# Mutating a nanobody against Streptomyces levanase

The target is levanase from Streptomyces, possibly a single domain of it: MSWENAPGGKRYMIGWMNNWDYGQSIPTSPWRSAQSIPREMALRTINGRIRLTSKPVGSLESLRNKRPITASDVTVKNTSKPLIGPAAGNKALDIEATFSLKDADRFGLKARTGAGGEETVIGYDTTTQELYVDRTHSGAVDFNSTFPGVQTAPLKAKNGKVKLRILVDWSSVEVFGGNGEAVITDQIFPDPSSTGVEVFAEGGTATLDHMQAWQLKSIWR

The starting nanobody, numbered sequentially like the target and not by an antibody scheme: QVQLVESGGGLVQAGGSLRLSCAASGITVNTYAMAWYRQDPGKQRALVARILGVGIITYDDSVKGRFTISRDNAKNTVHLQMNSLKPEDTAVYYCNAATRLYDEDYWGQGTQVTVSS

All structures and outcomes here are computed predictions, not measurements, and real binding may differ.

## Trial 1: N to L at position 30, A to S at position 33

It would seem that these CDR1 mutations leave predicted affinity far lower. In the starting design, N30 makes a backbone hydrogen bond to target Q129, and A33 rests against target T127. The variant cannot be placed reliably, and neither mutation can be blamed alone. The starting sequence remains the working design.

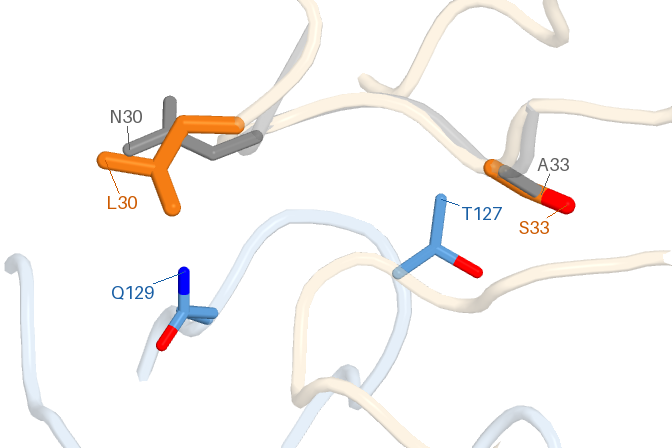
N30L and A33S overlaid on the earlier pose near T127 and Q129, with old side chains gray, new ones orange and target residues blue. Here and below, any dashes link polar atoms that lie close in one sampled model; the text counts only contacts that most of the models share.

## Trial 2: L to F at position 101

Following this CDR3 mutation, the modelled complex is much less stable. The binder's L101 lies against target D125 and Y132, whereas the phenylalanine variant finds no dependable binding position. Both residues are hydrophobic, so the larger, flatter ring may simply fit poorly. Leucine stays.

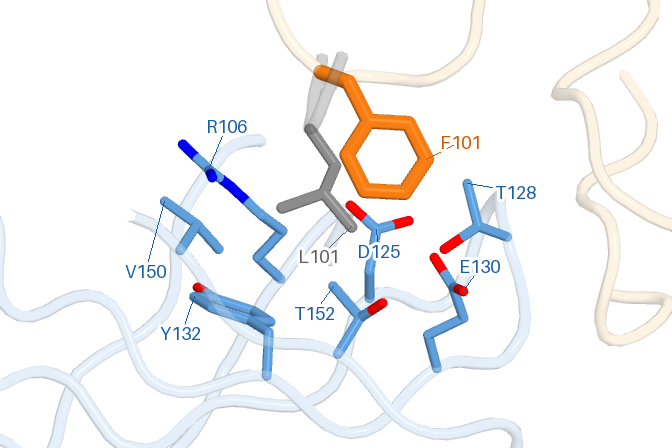
L101F overlaid on the earlier pose, with target residues including D125, E130 and Y132.

## Trial 3: N to S at position 30, R to L at position 100

With these mutations, predicted binding goes down sharply. Besides changing the CDR1 residue that bonds to target Q129, they remove the CDR3 arginine that forms salt bridges with target D105 and E202. The variant's placement is uncertain. Lost charge pairing is a plausible cause, but this trial cannot separate the mutations, and both are dropped.

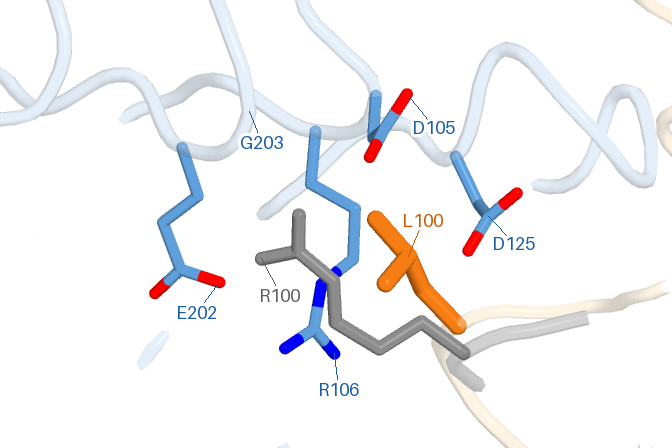
R100L overlaid on the earlier pose, near target D105, R106 and E202.

## Trial 4: Y to Q at position 102

Binding after this CDR3 mutation is predicted to be far weaker. Y102 lies against target T128 and E130 and hydrogen bonds to E130 and T152. Glutamine can also form hydrogen bonds, but probably lacks the reach and rigid surface to do so here. No reliable complex emerges, and tyrosine is retained.

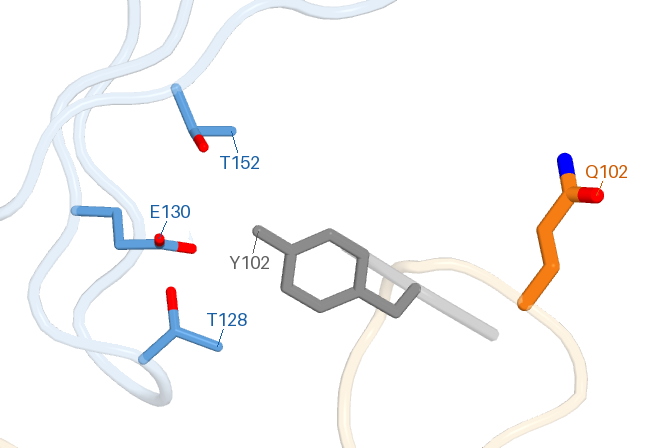
Y102Q overlaid on the earlier pose, beside target T128, E130 and T152.

## Trial 5: Y to P at position 102

It would seem that proline here leaves computed affinity far lower. The variant has no convincing placement. Proline offers no side-chain hydrogen bond to target E130 or T152, and its ring restricts the backbone, which may also distort the loop. The mutation is discarded.

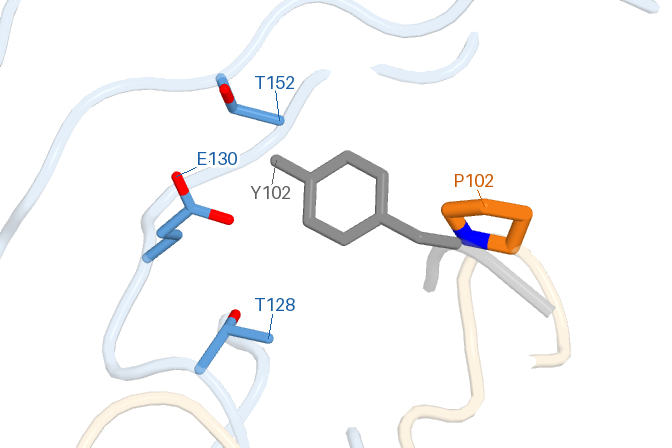
Y102P overlaid on the earlier pose, beside target T128, E130 and T152.

## Trial 6: Y to F at position 102

Following this mutation, the complex is predicted to be much less stable, and its arrangement is again uncertain. Phenylalanine keeps the ring and removes only the hydroxyl, the group suited to bonding with target E130 and T152. Together, the substitutions at 102 suggest a need for that hydroxyl held out on a rigid ring. Y102 stays.

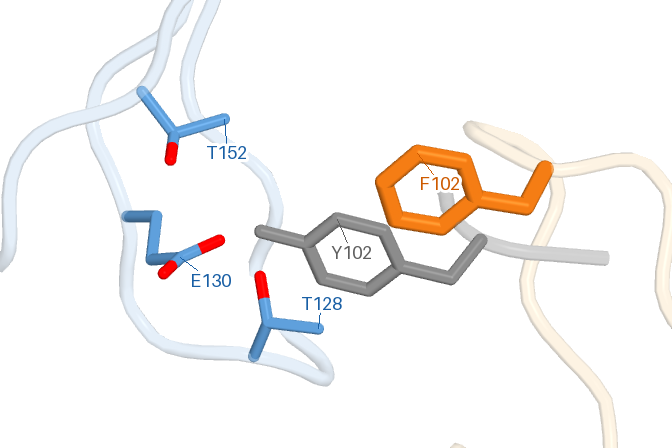
Y102F with target T128, E130 and T152.

## Trial 7: T to N at position 99, R to P at position 100

With this CDR3 pair, modelled binding drops steeply. In the working design, T99 touches target T127 and T128, while R100 pairs with D105 and E202. The variant cannot be positioned with any certainty. Proline removes the charge and constrains the loop, though the asparagine may also contribute. Neither is kept.

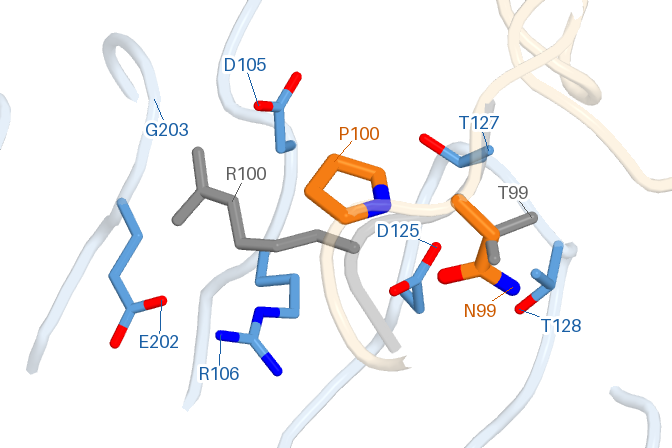
T99N and R100P overlaid on the earlier pose, near target D105, T127, T128 and E202.

## Trial 8: G to R at position 53

Binding after this CDR2 mutation is expected to be far weaker. G53 hydrogen bonds through its backbone to target Q129 and to the backbone of T126 and T127. Such a close approach probably leaves little room for a side chain, and the arginine variant has no trustworthy placement. Glycine remains.

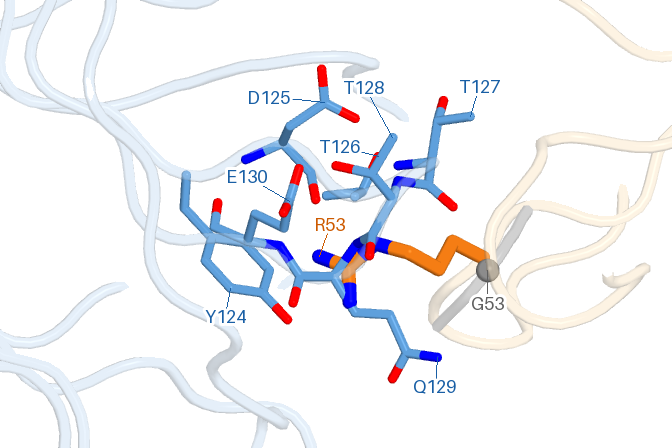
G53R overlaid on the earlier pose, beside target residues Y124 to E130.

## Trial 9: V to L at position 54

It would seem that this CDR2 mutation leaves predicted affinity much lower. V54 nestles among the target's L101, Y124, T126 and Q129 and forms a backbone hydrogen bond with T126. The leucine variant yields no dependable complex. A slightly longer side chain may overfill this spot and disturb the backbone pairing, so the working design is still the starting sequence.

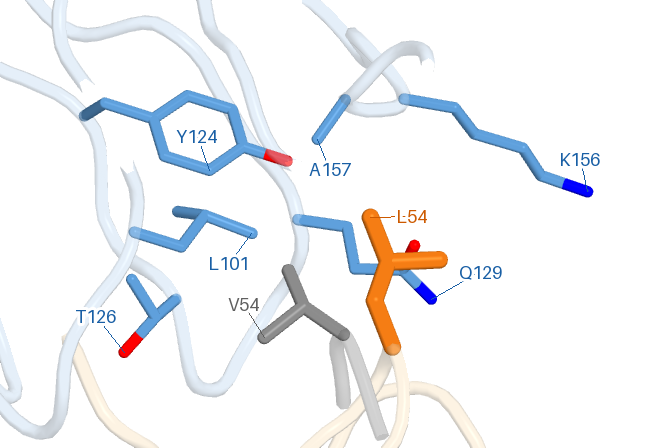
V54L overlaid on the earlier pose, among target residues including L101, Y124, T126 and Q129.

## Trial 10: Y to F at position 32

Following this CDR1 mutation, the modelled complex is more stable. Tyrosine and phenylalanine both only graze target T127, so the contacts do not explain the gain. The hydroxyl appears dispensable here, unlike at position 102. F32 enters the working design.

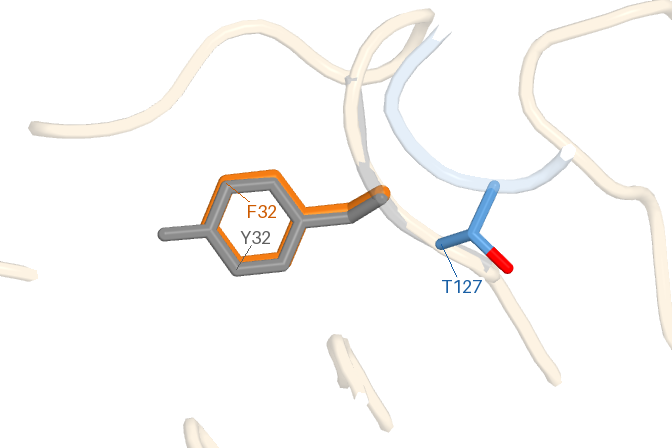
Y32F beside target T127.

## Trial 11: N to D at position 30

With aspartate at this CDR1 position, predicted binding goes up. The backbone hydrogen bond to target Q129 is present before and after. Aspartate keeps nearly the shape of asparagine while adding negative charge, but no new contact accounts for the improvement. D30 is carried forward with F32.

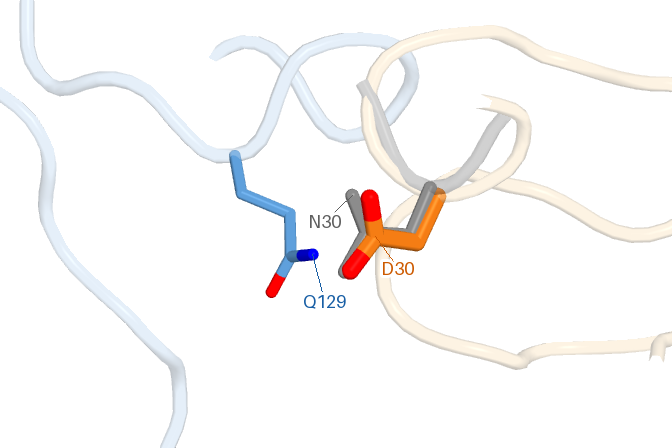
N30D beside target Q129.

## Trial 12: T to R at position 31, A to N at position 98

Binding after these mutations is predicted to be stronger. In CDR1, T31 only brushes target T127 and T128, whereas R31 hydrogen bonds to the backbone of T128 and Q129. Arginine's long reach and donor groups suit exposed backbone carbonyls. In CDR3, residue 98 has only marginal contact with T127 either way. The new bonds may explain the gain, but neither mutation is tested alone. Both join the working design.

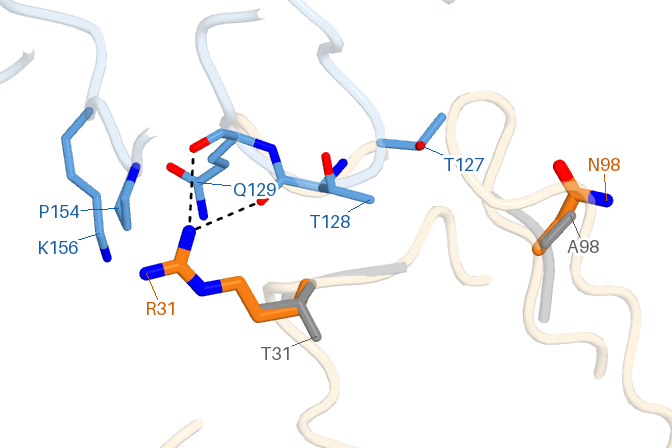
T31R and A98N with target residues including T127, T128 and Q129.

## Trial 13: R to L at position 100

It would seem that this mutation, now made alone, leaves computed affinity far lower. In the working design, R100 lies against target D105 and R106, forms salt bridges with D105 and E202, and makes a backbone hydrogen bond to T127. Leucine keeps only faint contact with D105 and R106.

Elsewhere, the binder's R31 loses its bond to target Q129, its L52 loses contact with D103, and its L101 loses a backbone bond to D125. Pairing with the acidic residues apparently outweighs any repulsion from target R106. Arginine is kept.

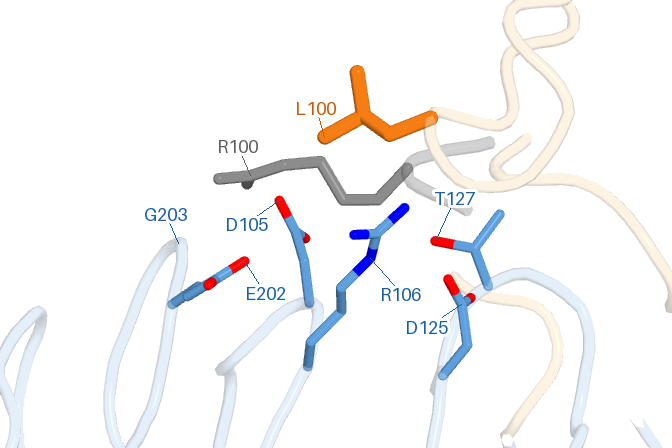
R100L near target D105, R106 and E202.

## Trial 14: G to L at position 53

Following this mutation, the predicted complex is much less stable. Leucine touches target T127, T128 and Q129, and the binder's L101 gains contact with T152. However, glycine's backbone bonds to T126 and Q129 disappear, as do the bonds from binder D30 to Q129 and from R31 to T128 and Q129. As with arginine, a bulky side chain here probably displaces the target loop from its partners. G53 stays.

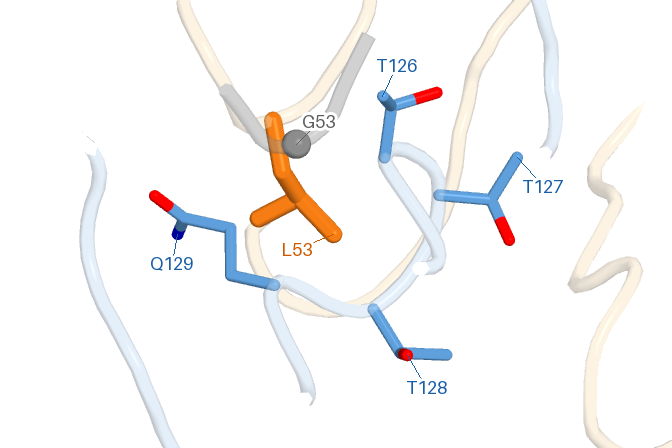
G53L beside target T126, T127, T128 and Q129.

## Trial 15: F to L at position 32

With leucine here, predicted binding falls markedly. By this stage, F32 has a backbone hydrogen bond with target T127. L32 instead touches T128, the bond to T127 passes to binder A33, and binder V54 loses contact with target Y124. Since tyrosine and phenylalanine both support a modelled complex, the ring may help hold CDR1 in register. Phenylalanine is retained.

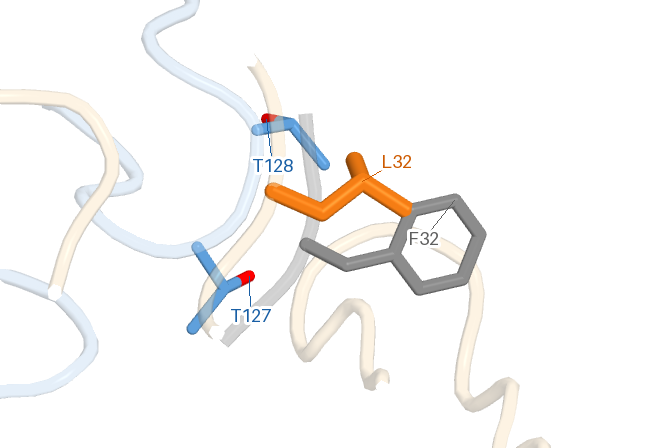
F32L beside target T127 and T128.

## The final design and what the target favors

The best design is that of trial 12, carrying D30, R31, F32 and N98. It is predicted to bind far better than the start, with a confidently modelled interface.

Its sequence: QVQLVESGGGLVQAGGSLRLSCAASGITVDRFAMAWYRQDPGKQRALVARILGVGIITYDDSVKGRFTISRDNAKNTVHLQMNSLKPEDTAVYYCNANTRLYDEDYWGQGTQVTVSS

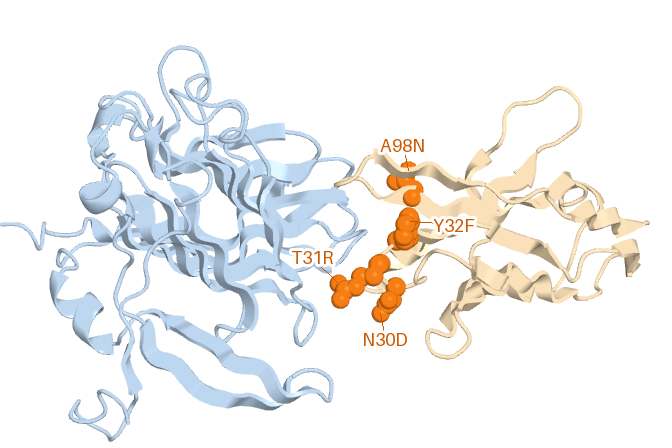
The final complex, with the target pale blue, the binder pale orange and side chains that differ from the start as orange spheres.

The predictions favor a binder that grips the target's T126 to Q129 stretch largely through backbone hydrogen bonds. In the binder's CDR2, this calls for glycine at 53 and compact valine at 54, with L52 and I56 meeting the target's L101 to D103 loop. In CDR1, they favor aspartate over asparagine at 30 and phenylalanine at 32. Arginine at 31 adds hydrogen bonds, although its benefit is seen only together with N98.

The target's acidic residues favor charged or hydrogen-bonding partners. Binder R100 pairs with D105 and E202, the unchanged R50 also pairs with D105 in the final model, and Y102 bonds to E130. Leucine at binder position 101 fits against target D125, E130 and Y132.

The predictions argue against added bulk at binder positions 53, 54 and 101, and against losing the charge at 100, the hydroxyl at 102 or the ring at 32. Even conservative mutations can be costly when they disturb a close fit or remove a well-placed polar group.